Q: How can a nanobody grip a surface where acidic side chains, which are costly to take out of water, lie among tyrosines, prolines and aliphatic groups? That is the problem posed by this site on transcription inhibitor protein Gfh1, from Peptostreptococcaceae incertae sedis.

The target sequence, possibly a single domain, is: MISRDINNIDPEALIISILEEHMRNRIVTGCNVLLHDYKYDEQISYHIVDSHKADILENKISEVSPLGKALIGRKCGDEIEIDAPDGKEKYKILSWSR

The starting nanobody is: EVQLVESGGGLVQAGGSLRLSCAASGSISGARRKRWYRQAPGKQRELVASISVSGRTIYVDSVKGRFTISRDNAENTLYLQMNSLKPEDTAVYYCWDQDPADPRDTYWGQGTQVTVSS

Structure prediction before any mutation:
Amino acid sequence: MISRDINNIDPEALIISILEEHMRNRIVTGCNVLLHDYKYDEQISYHIVDSHKADILENKISEVSPLGKALIGRKCGDEIEIDAPDGKEKYKILSWSR
Amino acid sequence: EVQLVESGGGLVQAGGSLRLSCAASGSISGARRKRWYRQAPGKQRELVASISVSGRTIYVDSVKGRFTISRDNAENTLYLQMNSLKPEDTAVYYCWDQDPADPRDTYWGQGTQVTVSS
């Protein structure tokens, strides 16, 4: 909450604060992400992990996988596509959490 | 490396039933897509049934009401229950498995023969 002091805020400090908010509001490695899969009309959650921590356990996807790469830096409401052998696969980002 | 091995095929009379299994070797647990395909002599390979990551199923019209796809994630096994079999169901049946995070990571089984005699 910074509204009270906005008239006296250094412009550079305001720009930095906006950038930090964008960083906090974007998907990064470690997030759990809820997606709508348009091909199967279903919702599924993935946990984005470091490639060395990608595990055979459920729904942990590598940050360097095609889906993981497509999700990093995105926000709720974004739609993404990844290439598949039988065409493009489309998802909508419904929510995410740390 | 992942290998898929189908079993449960064979010769059966029309009207009979078979249950196909597809066991996966290696570490491929997690959110996987799975399908059954079949290829009859002289025909192209066709989708029979699919099961999504969340368990939603899709069937080709010719098998609806007769075939049931299912899976056991704890055993890493895919099933196809085939009831009311017809000679037209004669084919080699293949299981198929794909990582939705990297769809190029796709595996095929070697196939199991199903023969339905009249």

A: Every structure and binding change here is a computational prediction, not an observation. Numbering is sequential along each chain, with no antibody scheme. Swaps are always in the binder, and each variant is compared with the parent sequence, the best design up to that point.

Q: Gly30 in CDR1 grazes target Leu57 and Asn59, while Asp102 in CDR3 rests on target Pro66. Is p.Gly30Asp/p.Asp102Gln predicted to bind less or more avidly?

A: Far less avidly. No reliable pose emerges, and neither swap can be blamed individually.

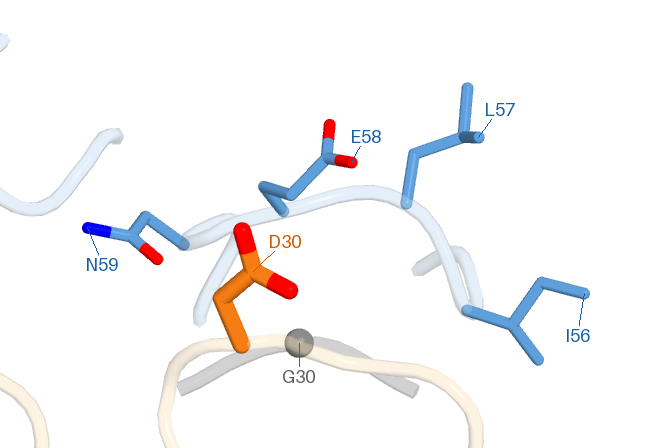
The p.Gly30Asp swap is overlaid on the parent pose, with old side chain gray, new orange, and target Ile56, Leu57, Glu58 and Asn59 blue. Here and below, any dashes link polar atoms that lie close in one sampled model; only those that persist from model to model count as bonds in the text.

Q: Ser27 in CDR1 and Gly55 in CDR2 have no steady target contacts. Is p.Ser27Pro/p.Gly55Asp expected to increase affinity?

A: No, little change is expected. Neither new residue engages the target, which may explain the tolerance, although binder Ala31 now meets target Asn59.

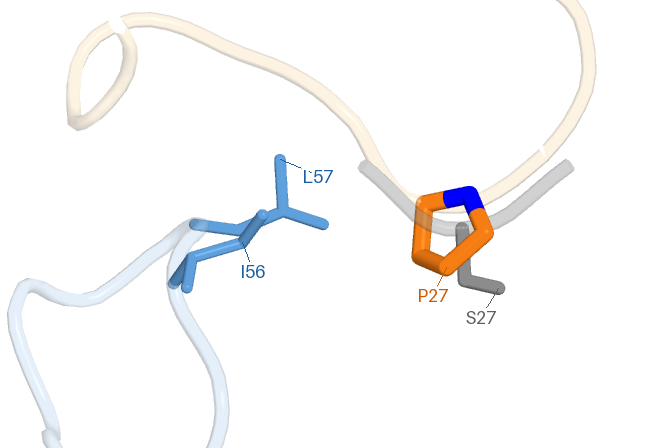
The p.Ser27Pro swap is shown with target Ile56 and Leu57.

Q: Ser27 is free of the target, and Ser54 in CDR2 hydrogen-bonds to target Glu42. Does p.Ser27Gly/p.Ser54Leu bind less well in the model?

A: No, it is predicted to bind better and becomes the parent sequence. Leu54 lies against target Glu42 and Ile44, and Gly27 grazes target Leu57. Binder Ala31 also meets target Ile56 and Leu57, and binder Ser50 meets target Tyr40. Leucine covering nonpolar surface is a plausible contributor, but the swaps are not separated.

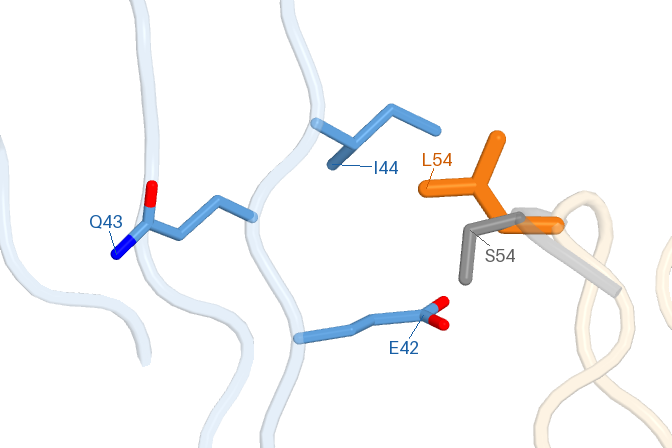
The p.Ser54Leu swap is shown with target Glu42, Gln43 and Ile44.

Q: With Leu54 against target Glu42 and Ile44, is p.Leu54Asp predicted to bind less or more avidly?

A: Far less avidly, with no dependable placement. Aspartate probably brings a repelling charge toward target Glu42 while giving up the nonpolar contact with Ile44.

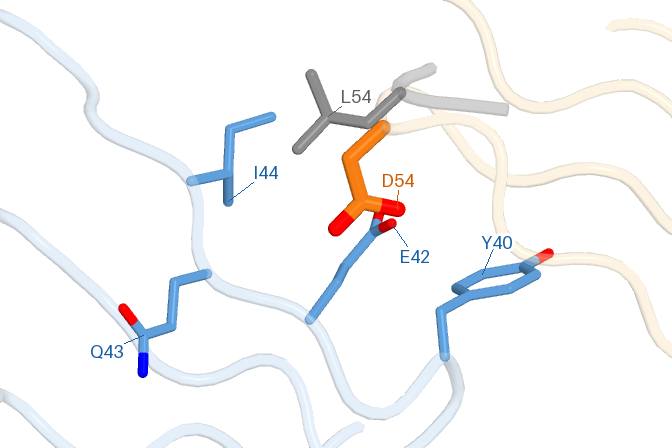
The p.Leu54Asp swap is overlaid on the parent pose near target Tyr40, Glu42, Gln43 and Ile44.

Q: Arg35 in CDR1 forms a salt bridge with target Asp86, despite target Lys39 nearby. Arg56 in CDR2 leans on target Tyr40 and hydrogen-bonds to the backbone of Tyr40 and Asp41. Is p.Arg35Gln/p.Arg56Trp expected to increase affinity?

A: No, a large decrease is expected, and the pose is uncertain. Removing two positive charges from this acidic site may hurt, though each swap's share is unknown.

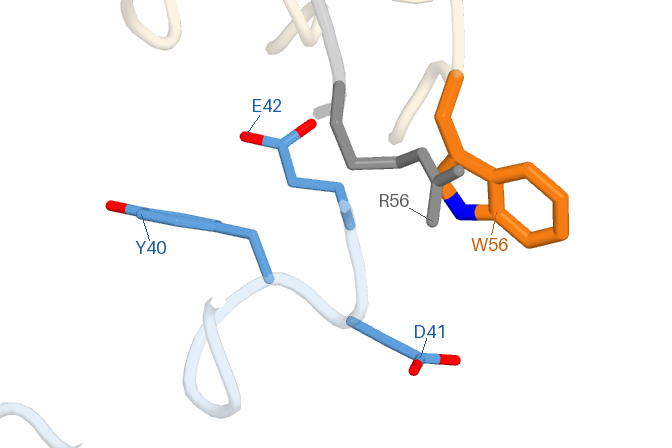
The p.Arg56Trp swap is shown with target Tyr40, Asp41 and Glu42.

Q: Ala31 in CDR1 sits against target Ile56 and Leu57. Does p.Ala31Gly bind less well in the model?

A: No, it is predicted to bind better and is carried forward. Gly31 only brushes those residues, so the contacts do not explain the gain. Glycine may let the loop settle more comfortably.

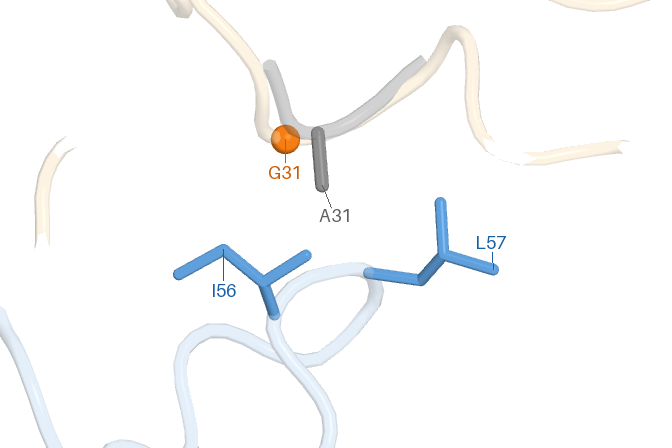
The p.Ala31Gly swap is shown with target Ile56 and Leu57.

Q: Ala101 in CDR3 touches target Ile61 and shares a backbone hydrogen bond with target Leu67. Is p.Ala101Tyr predicted to bind less or more avidly?

A: Far less avidly, without a trustworthy pose. A backbone bond needs close approach, and a space that suits a methyl group probably cannot take a ring.

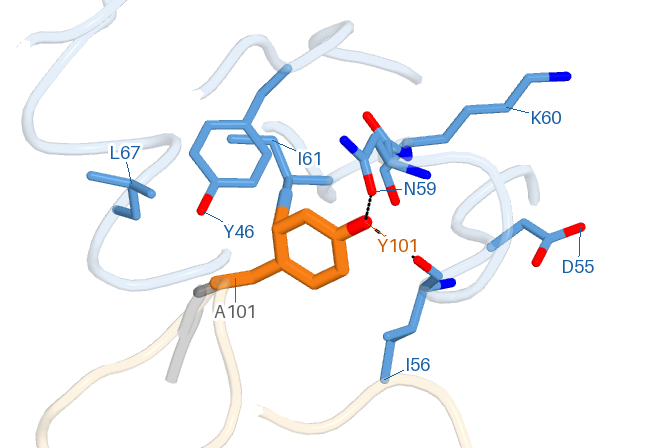
The p.Ala101Tyr swap is shown with target Tyr46, Ile56, Ile61 and Leu67.

Q: Ser50 in CDR2 contacts target Tyr40. Is p.Ser50Asn expected to increase affinity?

A: No, little change is expected, and serine stays. Asn50 keeps the contact, suggesting that either small polar side chain serves.

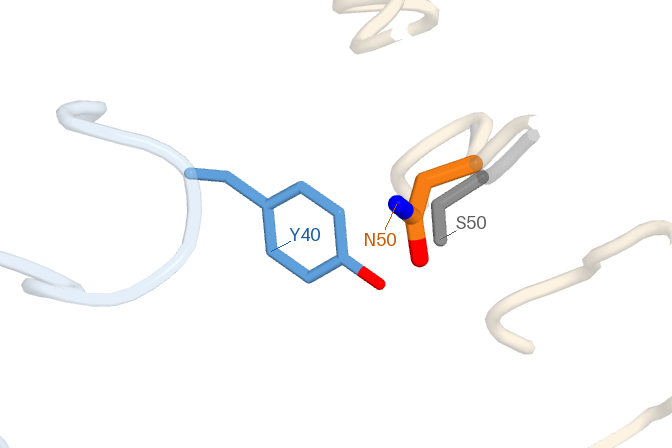
The p.Ser50Asn swap is shown with target Tyr40.

Q: Arg35 pairs with target Asp86 and lies close to target Lys39. Does p.Arg35Lys bind less well in the model?

A: Yes, much less well. Lys35 loses the salt bridge but remains near the like charge. Positive charge alone seems insufficient; arginine's longer reach and broad guanidinium group probably matter.

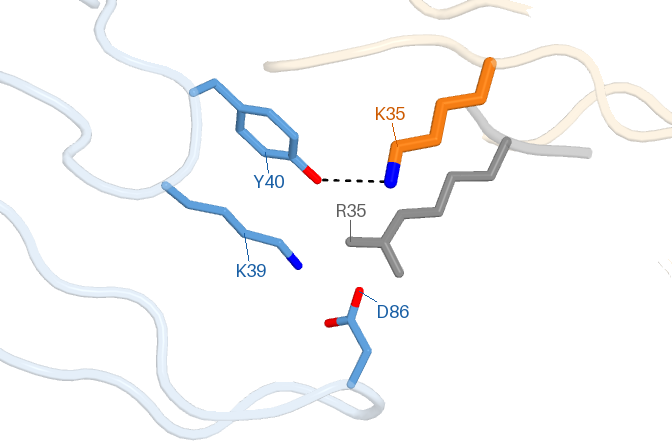
The p.Arg35Lys swap is shown with target Lys39, Tyr40 and Asp86.

Q: Arg33 in CDR1 forms salt bridges with target Asp37 and Glu89, lies on target Tyr40 and hydrogen-bonds to target Tyr91. Is p.Arg33Asn predicted to bind less or more avidly?

A: Far less avidly, and the model cannot place it convincingly. Short, neutral asparagine presumably cannot span this cluster or offset its charge.

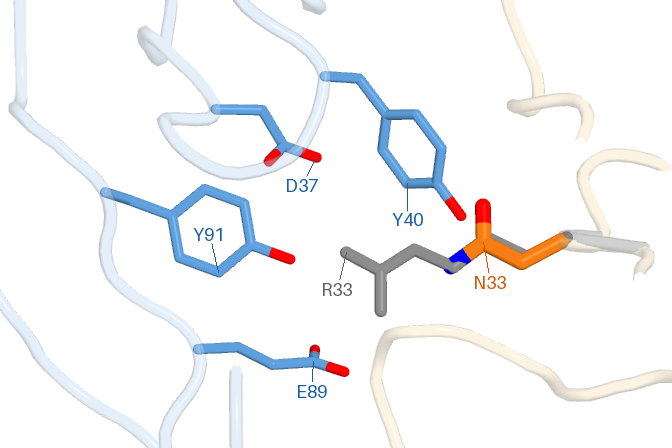
The p.Arg33Asn swap is overlaid on the parent pose near target Asp37, Tyr40, Glu89 and Tyr91.

Q: Arg33 holds that cluster while Arg35 reaches target Asp86. Is p.Arg33Tyr/p.Arg35Asn expected to increase affinity?

A: No, a large decrease is expected. Tyr33 hydrogen-bonds to target Asp37 and touches Tyr40, which Asn35 only skims, and binder Trp96 meets target Pro85. These neutral contacts apparently cannot replace the salt bridges.

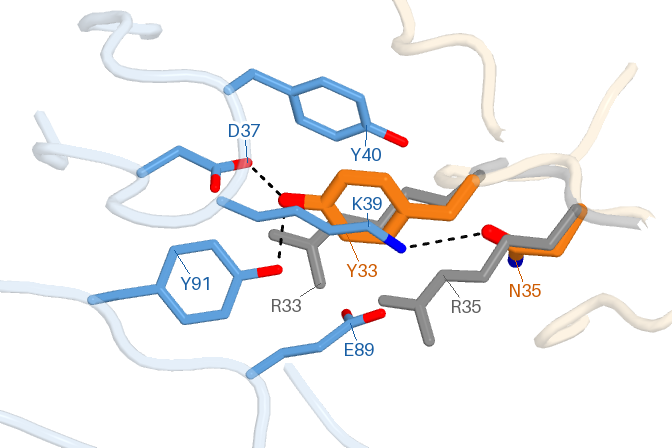
The p.Arg33Tyr/p.Arg35Asn swaps are shown near target Asp37, Lys39, Tyr40, Glu89 and Tyr91, with the parent overlaid on the new pose.

Q: Gly30 brushes target Ile56 and Leu57, and Leu54 covers target Glu42 and Ile44. Does p.Gly30Leu/p.Leu54Phe bind less well in the model?

A: Yes, much less well. Leu30 rests on target Leu57 and Phe54 keeps leucine's partners, so the contacts leave the loss unexplained. Either larger side chain might strain the fit.

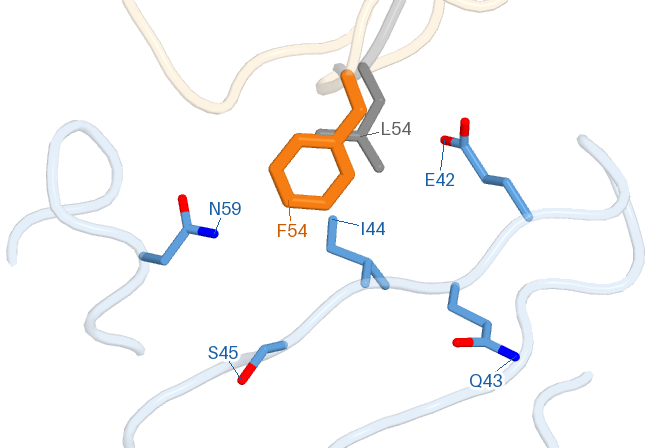
The p.Leu54Phe swap is shown with target Glu42, Gln43, Ile44, Ser45 and Asn59.

Q: Val53 in CDR2 touches target Ile44. Arg56 keeps its contacts with target Tyr40 and Asp41, now including a salt bridge to Asp41. Is p.Val53Thr/p.Arg56Tyr predicted to bind less or more avidly?

A: Far less avidly. Thr53 hardly reaches target Ile44, and Tyr56 only skims target Tyr40 and Glu42. Both nonpolar and polar contacts fade, and either loss could contribute.

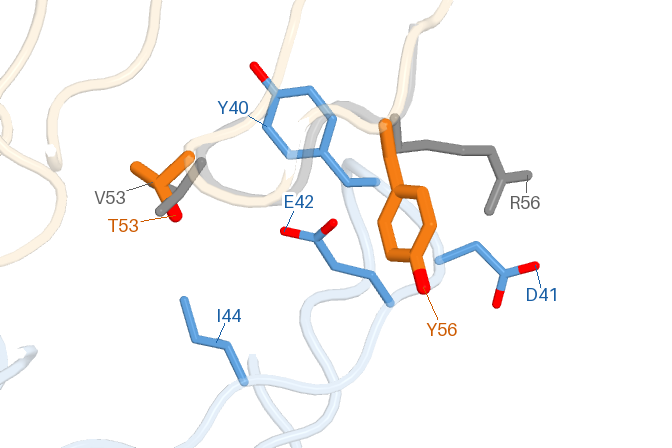
The p.Val53Thr/p.Arg56Tyr swaps are shown with target Tyr40, Asp41, Glu42 and Ile44.

Q: Ser52 in CDR2 touches target Tyr40 and hydrogen-bonds to target Glu42, while Arg56 engages target Tyr40 and Asp41. Is p.Ser52Gly/p.Arg56Gly expected to increase affinity?

A: Yes, an increase is expected, and this becomes the parent sequence. Gly52 makes only light contact, but the backbone of binder Val53, Leu54, Gly55 and Gly56 now hydrogen-bonds to target Glu42. The pair of swaps may let the loop cradle that carboxylate. Arg56 thus appears dispensable when such bonds take over.

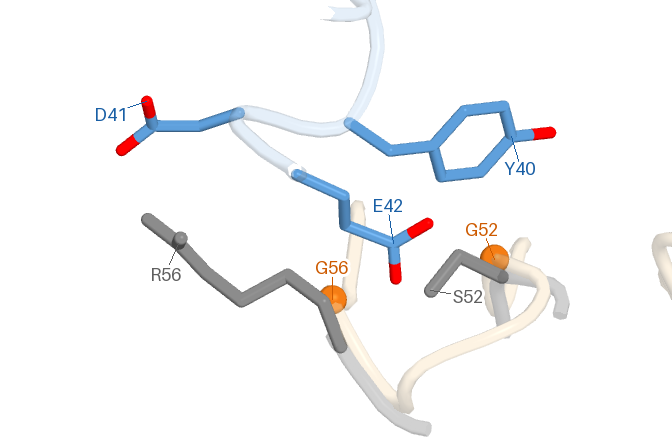
The p.Ser52Gly/p.Arg56Gly swaps are shown with target Tyr40, Asp41 and Glu42.

Q: Gly56 bonds to target Glu42 through its backbone. Does p.Gly56His bind less well in the model?

A: No, about as well, and glycine stays. His56 keeps that bond, adds one to the backbone of target Tyr40, and contacts Tyr40, Asp41 and Glu42. The retained backbone bond may matter more than the side chain.

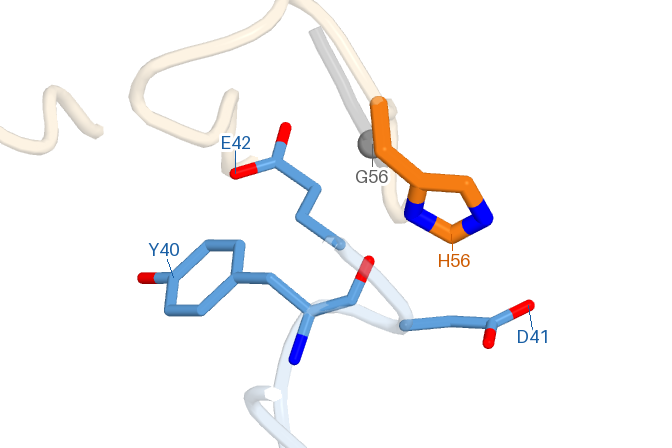
The p.Gly56His swap is shown with target Tyr40, Asp41 and Glu42.

Q: Gly52 lightly touches target Tyr40 and Glu42, and Asp102 rests on target Pro66. Is p.Gly52Glu/p.Asp102Gly predicted to bind less or more avidly?

A: Far less avidly, with no settled pose. Glu52 could crowd and repel target Glu42, but losing Asp102 may also matter.

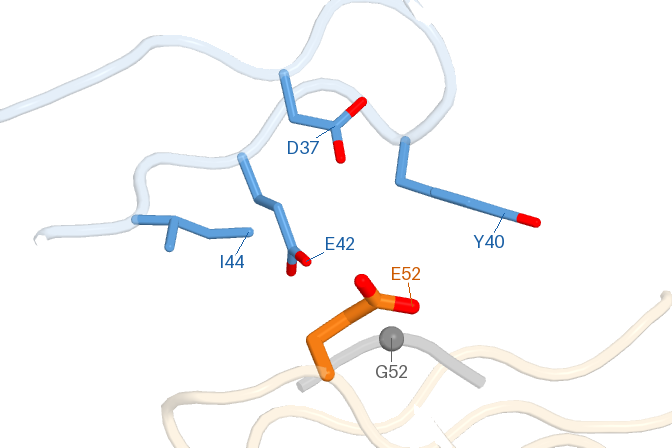
The p.Gly52Glu swap is shown with target Asp37, Tyr40, Glu42 and Ile44.

Q: Arg33 pairs with target Asp37 and Glu89, bonds to target Tyr91 and, like Ser50, touches target Tyr40. Is p.Arg33Tyr/p.Ser50Trp expected to increase affinity?

A: No, a large decrease is expected, and the placement is unreliable. Losing Arg33 could suffice, as the asparagine variant suggests, so this says little about tryptophan.

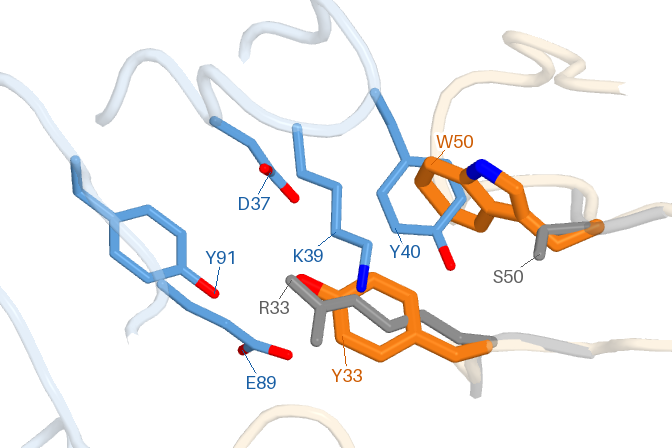
The p.Arg33Tyr/p.Ser50Trp swaps are overlaid on the parent pose near target Asp37, Lys39, Tyr40, Glu89 and Tyr91.

Q: Ile28 in CDR1 grazes target Leu57, and Ile58 in CDR2 lies against target Lys39 and Tyr40. Does p.Ile28Leu/p.Ile58Thr bind less well in the model?

A: Yes, less well. Neither replacement keeps a steady contact, though binder Arg35 gains a hydrogen bond to target Tyr40. Lost nonpolar cover at position 58 is a plausible cause, but is not isolated.

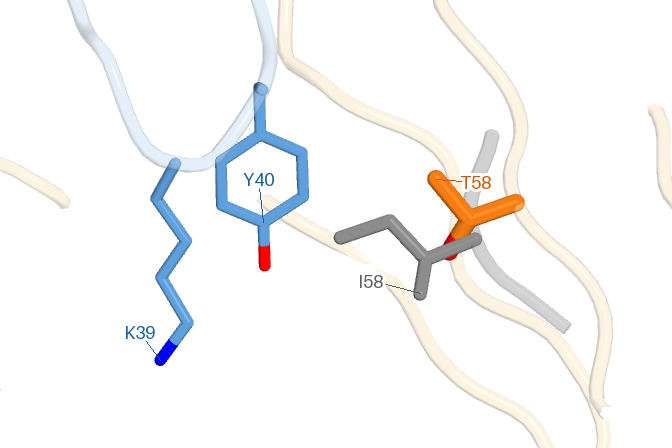
The p.Ile58Thr swap is shown with target Lys39 and Tyr40.

Q: Gly31 just reaches target Ile56. Is p.Gly31Arg predicted to bind less or more avidly?

A: Less avidly, even though Arg31 contacts target Ile56 and Leu57 and hydrogen-bonds to target Asn59. Since glycine also outperforms alanine, flexibility or small size may count for more here than added contact.

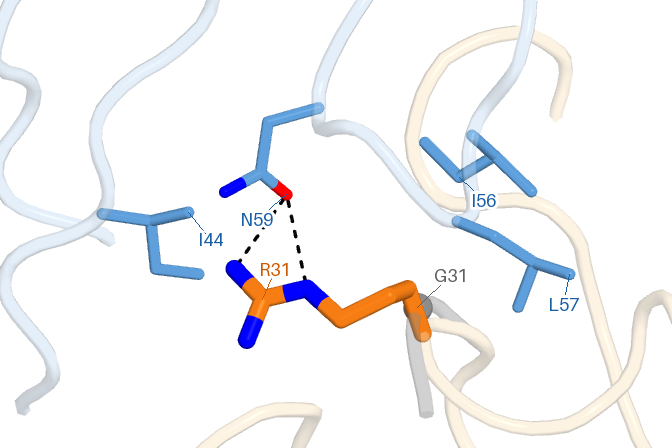
The p.Gly31Arg swap is shown with target Ile44, Ile56, Leu57 and Asn59.

Q: Which design is best overall?

A: The one carrying p.Ser27Gly/p.Ala31Gly/p.Ser52Gly/p.Ser54Leu/p.Arg56Gly. It is predicted to bind far better than the start, with a confidently modelled interface.

Its sequence is: EVQLVESGGGLVQAGGSLRLSCAASGGISGGRRKRWYRQAPGKQRELVASIGVLGGTIYVDSVKGRFTISRDNAENTLYLQMNSLKPEDTAVYYCWDQDPADPRDTYWGQGTQVTVSS

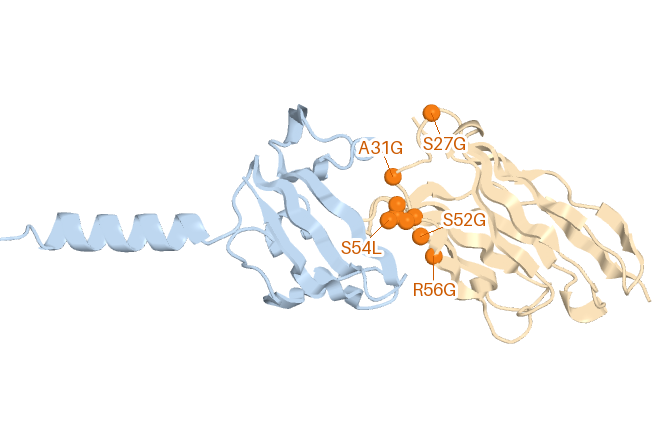
The final complex shows the target in pale blue, the binder in pale orange, and side chains that differ from the start as orange spheres.

Q: What does this target want from a binder?

A: In CDR1, the predictions favor Arg33 for target Asp37, Glu89, Tyr40 and Tyr91, Arg35 for target Asp86, and glycine at 31.

In CDR2, they favor a glycine-rich loop whose backbone at 53 to 56 bonds to target Glu42. Nonpolar Val53 and Leu54 cover target Ile44, and Ile58 covers target Lys39 and Tyr40. Position 50 accepts serine or asparagine, and 56 glycine or histidine.

In CDR3, they favor a small Ala101, close to target Ile61 and the Leu67 backbone. Around it, binder Pro100 meets target Ile56, Asp102 meets target Pro66, Pro103 meets target Pro66, Ile82 and Ala84, and Arg104 meets target Pro85, though none of these is varied alone.

The predictions argue against replacing Arg33 or Arg35, even with lysine at 35, against negative charge at 54 beside target Glu42, and against bulky side chains at 31 or 101.